# Designing a minibinder against BolA

The target is the DNA-binding transcriptional regulator BolA: MNRKARIEEALKDAFDPMHLEVVDESHMHSVPAGAESHFKVLLVSESFADKTLVARHRLLNRTLSPELEGGLHALALHTWTPEEWFAKGGKVPESPPCQGGSKAG

The starting binder is: GLEEEYKELKEEFEELKREHRRRAKRRGIKRLAEYLLMAPKYNVIVLIISPDEKEAERDLNFYKEKYKDDDIMVVKDVFNVN

Co-folded model of the target and the binder:
């Protein structure tokens, strides 16, 4: 089972997500093919209700500890309640923003 | 307040460290716990845990650009490789 599948299984078991997106983004970085070292996780779960972002990320870190101890070099985490997700339009943002042009900043 | 969350997170992080720390002991988990306490004001948290400082800096710049319209926090730790 590859790292993507292990992360998906662990997050499904731990959070029973309404929506889950686990994306291997390693190809966007200067790493060997097949490194499985850079991931984006977008997780929408009622388990996050009444939890601060700190609390949500502590739960994710515990759940993903085996992968963090392994070959992960970077993990981008998006944690949402269903209410927060619906307030944002019910769509999951792409890993890069898809607005085109440079962003104000 | 924020200091209370820091102490609670630090203590829980130390417990997690004992539970899952076989290969991660030198990865600066204490620094991650400190940065996670700052997370309440961010909507994206990126953890960078890399064996190479140049790679980590490239990743930092990549994520800052990728999420420049977000309230992003990047927690970066360059660990020693055996």
């Amino acid at each position: 089972m590859n790292r993507k599948a292990r992360i998906e299984e662990a997050l499904k078991d731990a959070f029973d997500p309404m929506h889950l997106e686990v994306v291997d983004e390693s190809h966007m970085h200067s790493v060997p093919a097949g490194a499985e070292s850079h991931f984006k996780v977008l997780l929408v779960s009622e388990s996050f209700a009444d939890k601060t972002l700190v609390a949500r990320h502590r739960l994710l870190n515990r759940t993903l500890s085996p992968e963090l101890e392994g070959g992960l070099h970077a993990l981008a985490l998006h944690t949402w309640t269903p209410e927060e997700w619906f307030a944002k339009g019910g769509k999951v943002p792409e890993s890069p923003p898809c607005q085109g042009g440079s962003k104000a900043g | 307040g924020l200091e209370e969350e820091y102490k609670e997170l630090k203590e829980e992080f130390e417990e997690l460290k004992r539970e899952h720390r076989r290969r991660a002991k030198r990865r600066g988990i204490k620094r991650l716990a400190e940065y996670l306490l700052m997370a309440p004001k961010y909507n994206v948290i990126v953890l960078i845990i890399s064996p190479d400082e140049k790679e980590a800096e490239r990743d930092l710049n990549f994520y800052k650009e990728k999420y420049k319209d977000d309230d992003i926090m990047v927690v970066k730790d360059v660990f020693n490789v055996n």

Every structure here, and every effect of a mutation, is predicted by computer rather than measured.

## The first helix and the paired strand

Does R22Q/R23Y/Y42N strengthen binding? In the binder's first helix, R22 grazes BolA's E69 and R23 has no steady partner; loop residue Y42 brushes BolA's L53. Yes, predicted binding strengthens greatly, and this becomes the running best. Y23 rests against BolA's E69, Q22 is free, and N42 skims BolA's H78 and W80. The binder shifts, bringing E8 and E12 onto BolA's V54, so a better-seated helix may explain the joint gain.

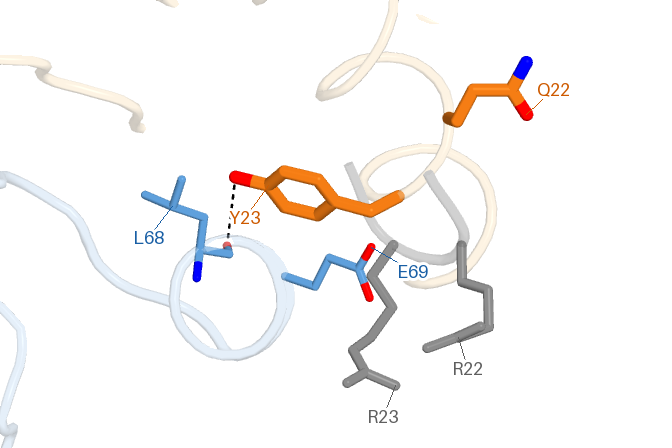
R23Y and R22Q near BolA's L68 and E69, with old side chains gray, new ones orange and target residues blue. Here and below, any dashes link polar atoms that lie close in one sampled model; the text goes by what most predictions agree on, which may be fewer bonds.

Is E8Y/N42I/D69Y enhancing, neutral or detrimental? E8 hydrogen-bonds to BolA's T52, while loop residues N42 and D69 touch little or nothing. Strongly detrimental, the prediction says. Y8 only grazes BolA's V54, and the lost hydrogen bond is a plausible cost.

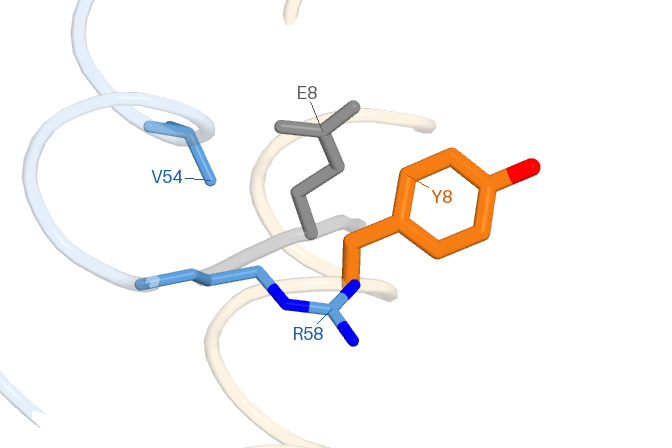
E8Y near BolA's V54 and R58, with the old binder laid onto the new pose.

True or false: N43D/I45H/D59Y favors binding. N43 and I45, in the second strand, pair with BolA's backbone; D59, in the second helix, hydrogen-bonds to BolA's H29 and H38. False; predicted binding is far weaker. No reliable pose emerges, so contacts cannot tell us why.

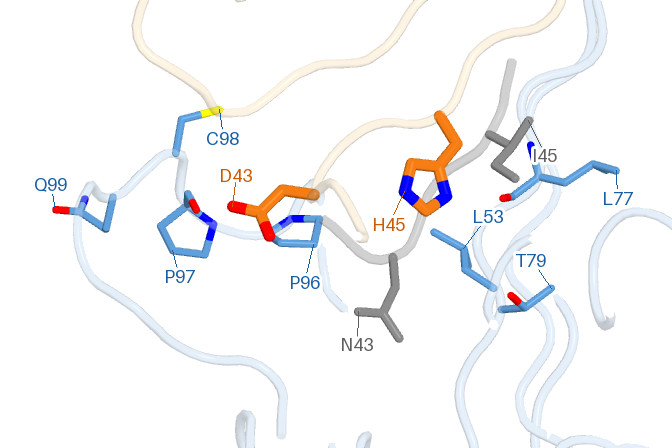
I45H and N43D laid onto the earlier pose, near BolA's L53, L77 and T79.

What happens with E12D/L16E/Y23E? E12 forms a salt bridge with BolA's R58, while L16 and Y23 lie against BolA's N61 and E69. Predicted binding decreases sharply. D12 keeps the bridge, but neither new glutamate finds a partner; BolA's E69 may repel the one at 23.

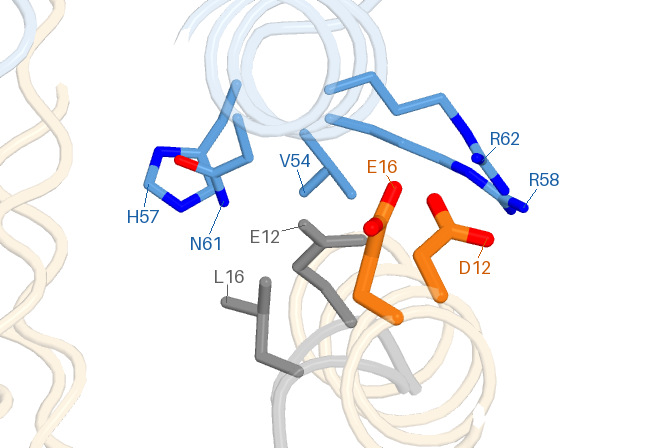
E12D and L16E near BolA's V54, R58 and N61.

Judge E12Y/E57K/D59I: does binding drop? E12 meets BolA's V54, R58 and N61, D59 bonds to its histidines, and E57 is free. No, predicted binding holds steady, and the running best stays. Y12 reaches BolA's H57, and I59 leans on BolA's H29 and H38. New packing may offset lost polar bonds.

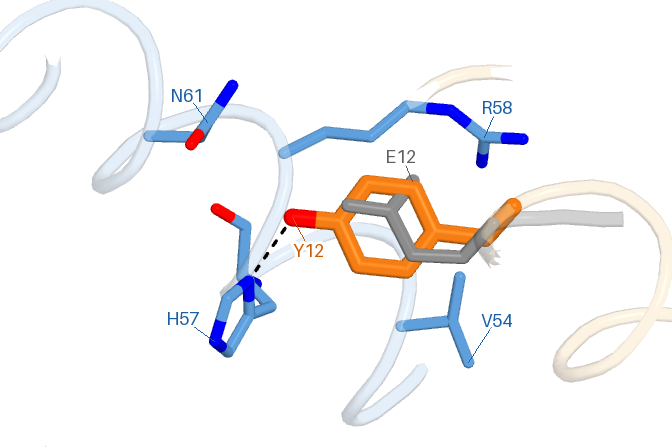
E12Y among BolA's V54, H57, R58 and N61.

## The loops and the start of the paired strand

Does K41D/P51D/K66E strengthen binding? Loop residues K41 and P51 lack steady partners, and K66 brushes BolA's E25 and K40. No, modelled binding stays about the same, and the mutations are not kept. D41 gains a backbone hydrogen bond with BolA's K88, while E66 nears BolA's like-charged E25; perhaps these cancel.

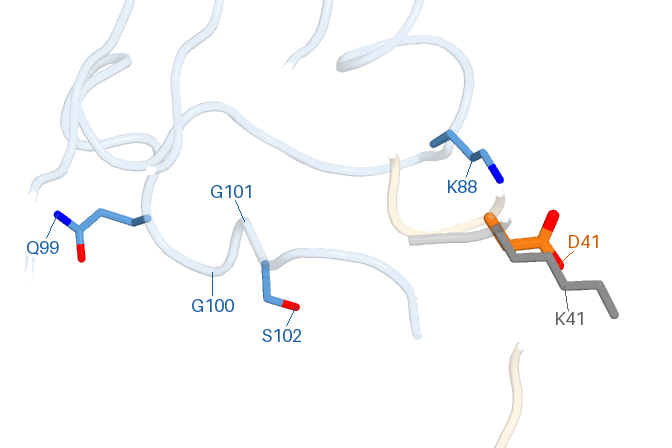
K41D near BolA's K88 and Q99.

How would you classify R27Y/N43I/V44W? R27 grazes BolA's E69, N43 hydrogen-bonds to its T79 and E84, and V44 sits on its A76 and H78. Highly detrimental, as modelled. Y27 settles against BolA's E69, but the pose shifts, I43 loses the hydrogen bonds, and W44 leaves BolA's A76. Isoleucine lacks asparagine's polar amide, and tryptophan may be too bulky.

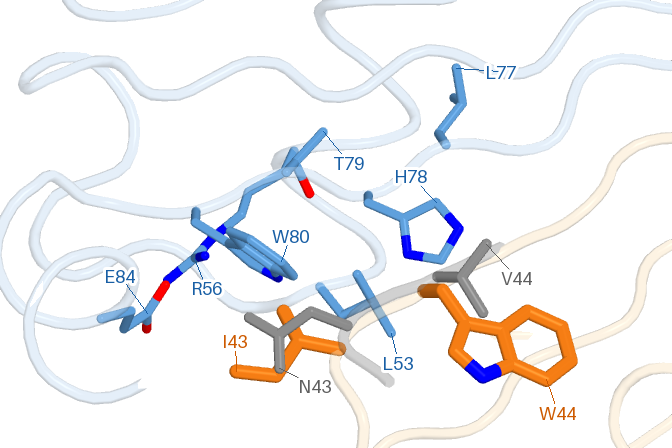
N43I and V44W near BolA's H78, T79, W80 and E84.

## BolA's helix and the strand beside it

True or false: E12L/R26K/D69P favors binding. E12 and R26 form salt bridges with BolA's R58 and E69; D69 has no steady partner. True; predicted binding improves, and all three mutations enter the running best. L12 lies across BolA's V54, H57 and R58, K26 keeps its bridge, and P69 stays free. Nonpolar packing at 12 may outweigh a salt bridge, though proline could also stiffen its loop.

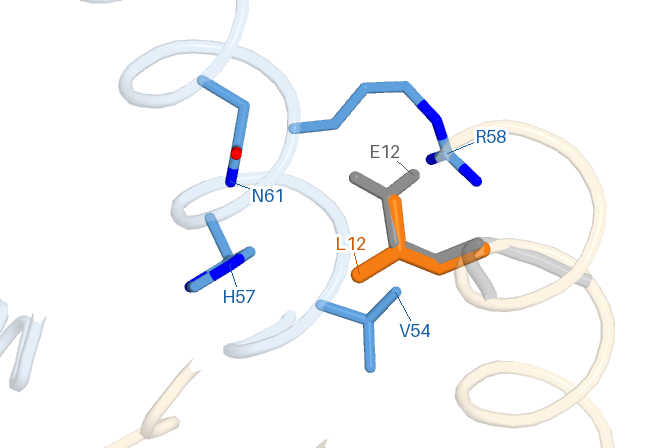
E12L beside BolA's V54, H57 and R58.

Suppose we introduce E8R/K26M/V46R: what happens? E8 bonds to BolA's T52, K26 pairs with its E69, and V46 covers its A76. Computed binding falls steeply. Without a trustworthy pose, we can only suspect that arginine is unwelcome near BolA's basic helix or within the strand interface.

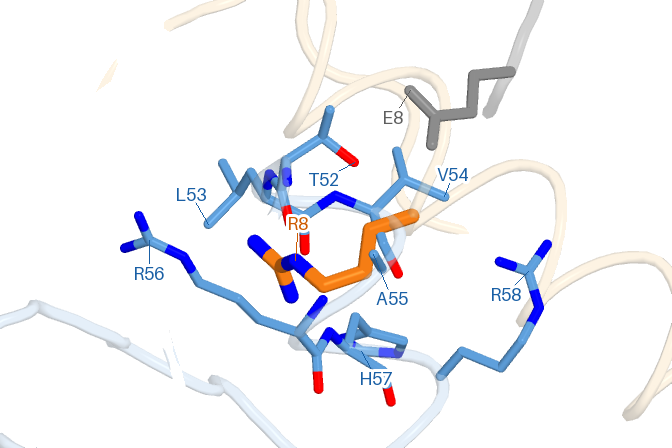
E8R laid onto the earlier pose, near BolA's T52, V54 and R58.

Does binding drop with M38V/V46L/Y63F? M38, in the first strand, touches BolA's L53, V46 its A76, and Y63 its H29 and A74. Yes, predicted binding drops a long way. V38 and L46 keep their partners, but F63 moves to BolA's A76, and I45 loses BolA's V54. Shape seems to matter even among hydrophobic side chains.

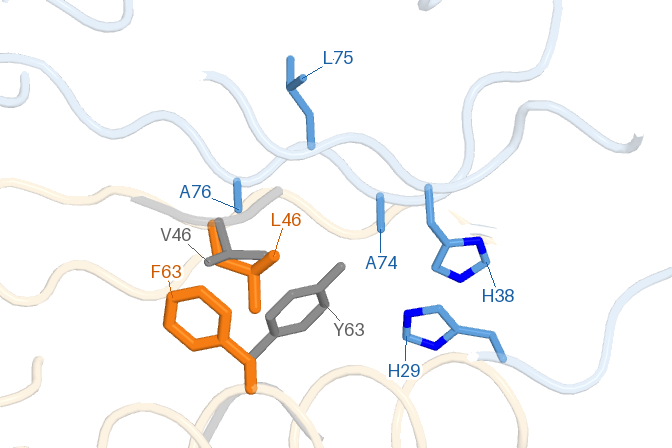
Y63F and V46L near BolA's H29, A74 and A76.

Does L12E/Y23R/E65K strengthen binding? L12 covers BolA's V54, H57 and R58, Y23 meets its L68 and E69, and E65 is free. No, predicted binding gets weaker. E12 regains the bridge to BolA's R58 and R23 bonds to its S65, but they let go of its H57 and L68. Added polar contacts apparently fail to repay lost packing.

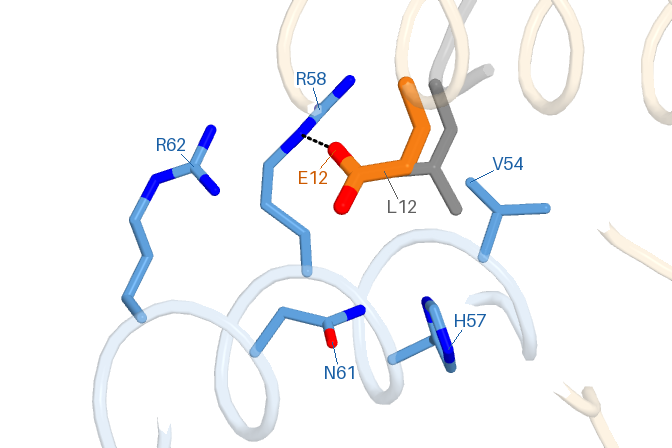
L12E near BolA's V54, H57, R58 and R62.

Would you call K7E/Y23R/P69D enhancing, neutral or detrimental? Of these, only Y23 steadily touches BolA, at L68 and E69. Detrimental, by prediction. R23 forms a salt bridge with BolA's E69 but misses its L68. This suggests the ring is more useful than the charge, although losing the proline may contribute.

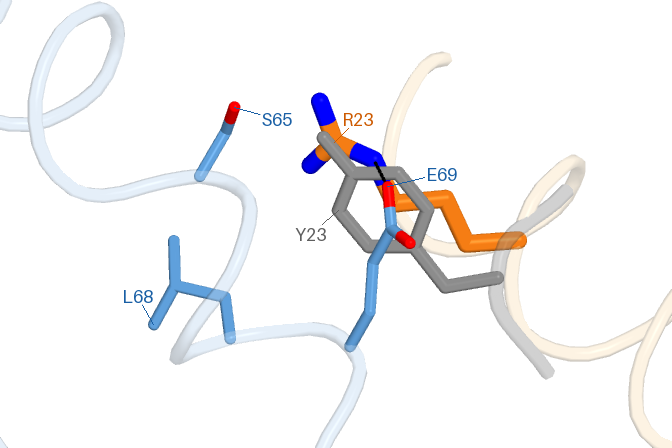
Y23R beside BolA's S65, L68 and E69.

True or false: L9W/L12S/V44Y favors binding. L9 and L12 share BolA's V54, and V44 spans its A76, L77 and H78. False; binding is expected to weaken. W9 keeps its partner, but S12 holds only BolA's R58, and Y44 loses its L77. Serine is probably too small, and tyrosine may fit the strand poorly.

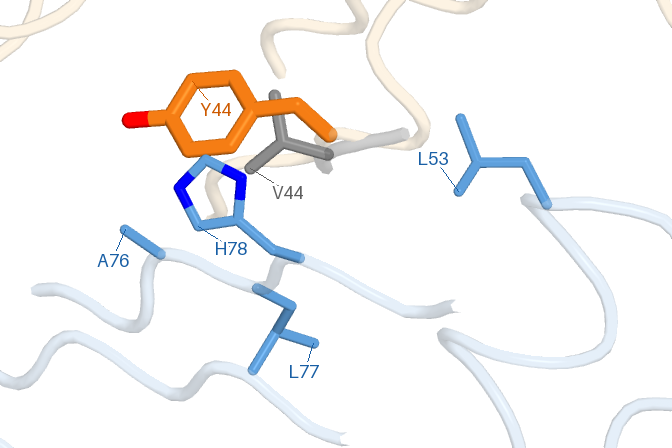
V44Y near BolA's A76, L77 and H78.

What becomes of binding with L12E/H20W/V46F? L12 lies on BolA's helix, H20 skims its L68, and V46 meets its A76. Modelled binding decreases. W20 gains BolA's L68 as Y23 loses it, E12 misses BolA's H57, and F46 keeps BolA's A76 as V44 loses it. The larger rings may displace their neighbors.

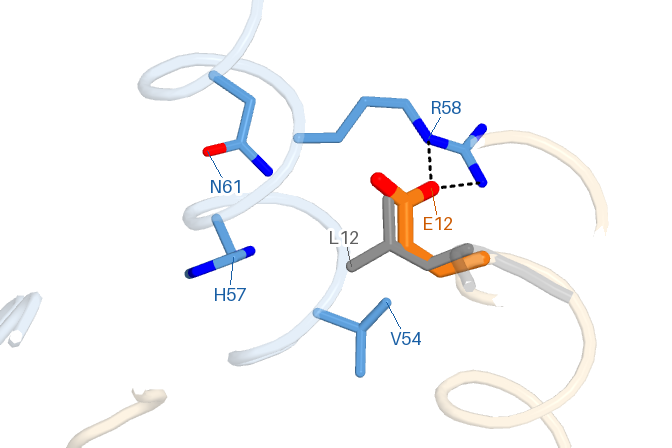
L12E among BolA's V54, H57, R58 and N61.

Judge E8T/K41F/V46M: does binding drop? E8 bonds to BolA's T52, K41 brushes its W80, and V46 rests on its A76. Yes, it drops in the prediction. F41 gains a backbone hydrogen bond with BolA's K88 and M46 keeps its partner, but T8 loses BolA's T52, perhaps for lack of reach.

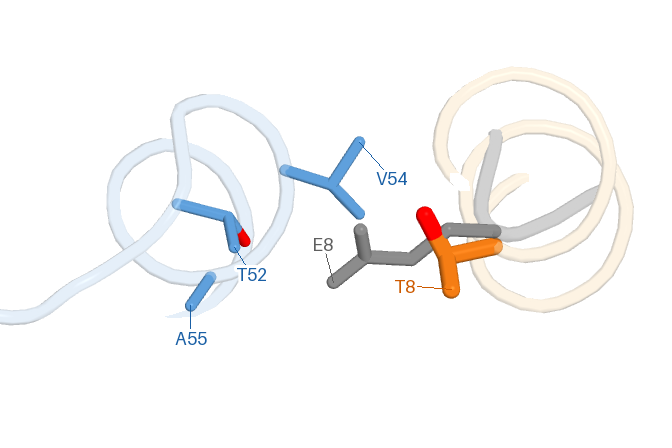
E8T beside BolA's T52, V54 and A55.

## Along the paired strand

Does N43K/L47Y/I49S strengthen binding? All three original residues pair with BolA's backbone, and L47 also touches its L68. No, predicted binding gets much weaker. The pairing survives and K43 bridges to BolA's E84, but the side-chain bond to BolA's T79 disappears, and neither Y47 nor Y23 holds its L68. Backbone pairing alone seems insufficient.

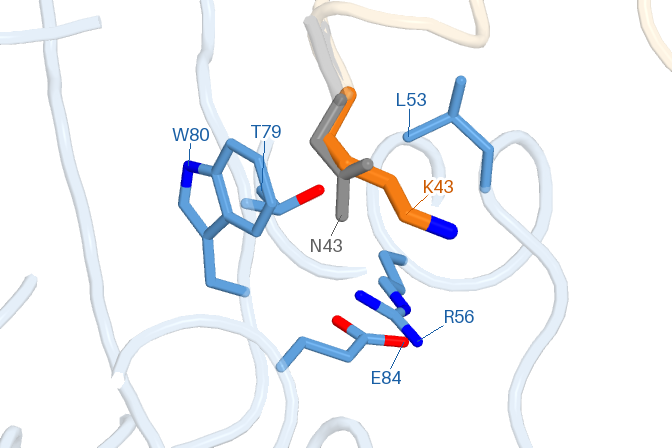
N43K near BolA's T79, W80 and E84.

Is L12Y/I45Y/D59S enhancing, neutral or detrimental? L12 and I45 share BolA's V54 and H57, I45 adds its L53, and D59 bonds to its H29 and H38. Detrimental, as computed. Y12 keeps leucine's partners, but Y45 loses BolA's L53 and V54, and S59 loses its H29. Those losses are the likelier causes.

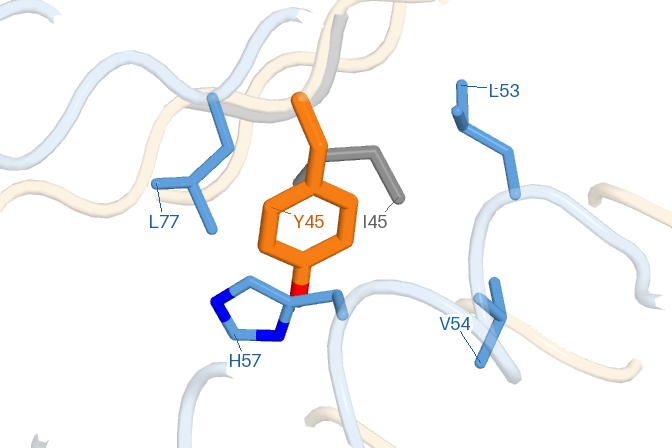
I45Y near BolA's L53, V54, H57 and L77.

## What BolA wants from a binder

The best design combines the steps R22Q/R23Y/Y42N and E12L/R26K/D69P. Its interface is confidently modelled, and its predicted binding is far better than the starting binder's.

Its sequence is: GLEEEYKELKELFEELKREHRQYAKKRGIKRLAEYLLMAPKNNVIVLIISPDEKEAERDLNFYKEKYKPDDIMVVKDVFNVN

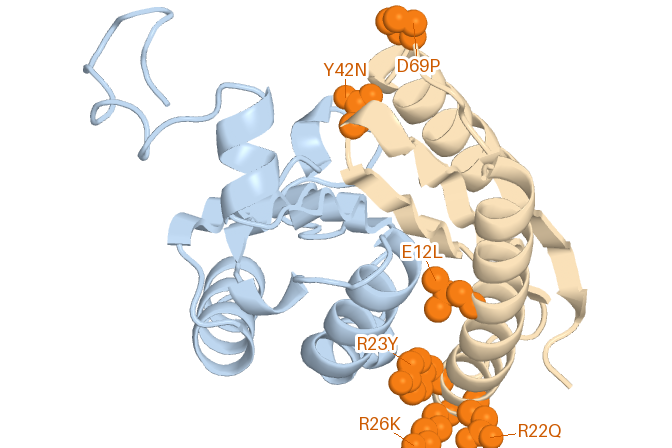
The final complex, with BolA pale blue, the binder pale orange and side chains that differ from the start as orange spheres.

Because mutations come in groups, each position's preference is an inference. The predictions favor a binder strand paired with BolA's backbone from H73 to T79, with asparagine at 43 for hydrogen bonding and aliphatic V44, I45, V46 and L47 for packing.

On the binder's first helix, they favor glutamate at 8 to reach BolA's T52, leucine at 12 across its V54, H57 and R58, and tyrosine at 23 against its L68 and E69. On the second, they favor keeping D59 and Y63 beside BolA's H29.

They disfavor variants that put bulky or charged side chains on the paired strand, shorten residues 8 or 12, or trade the packing at 12 and 23 for salt bridges.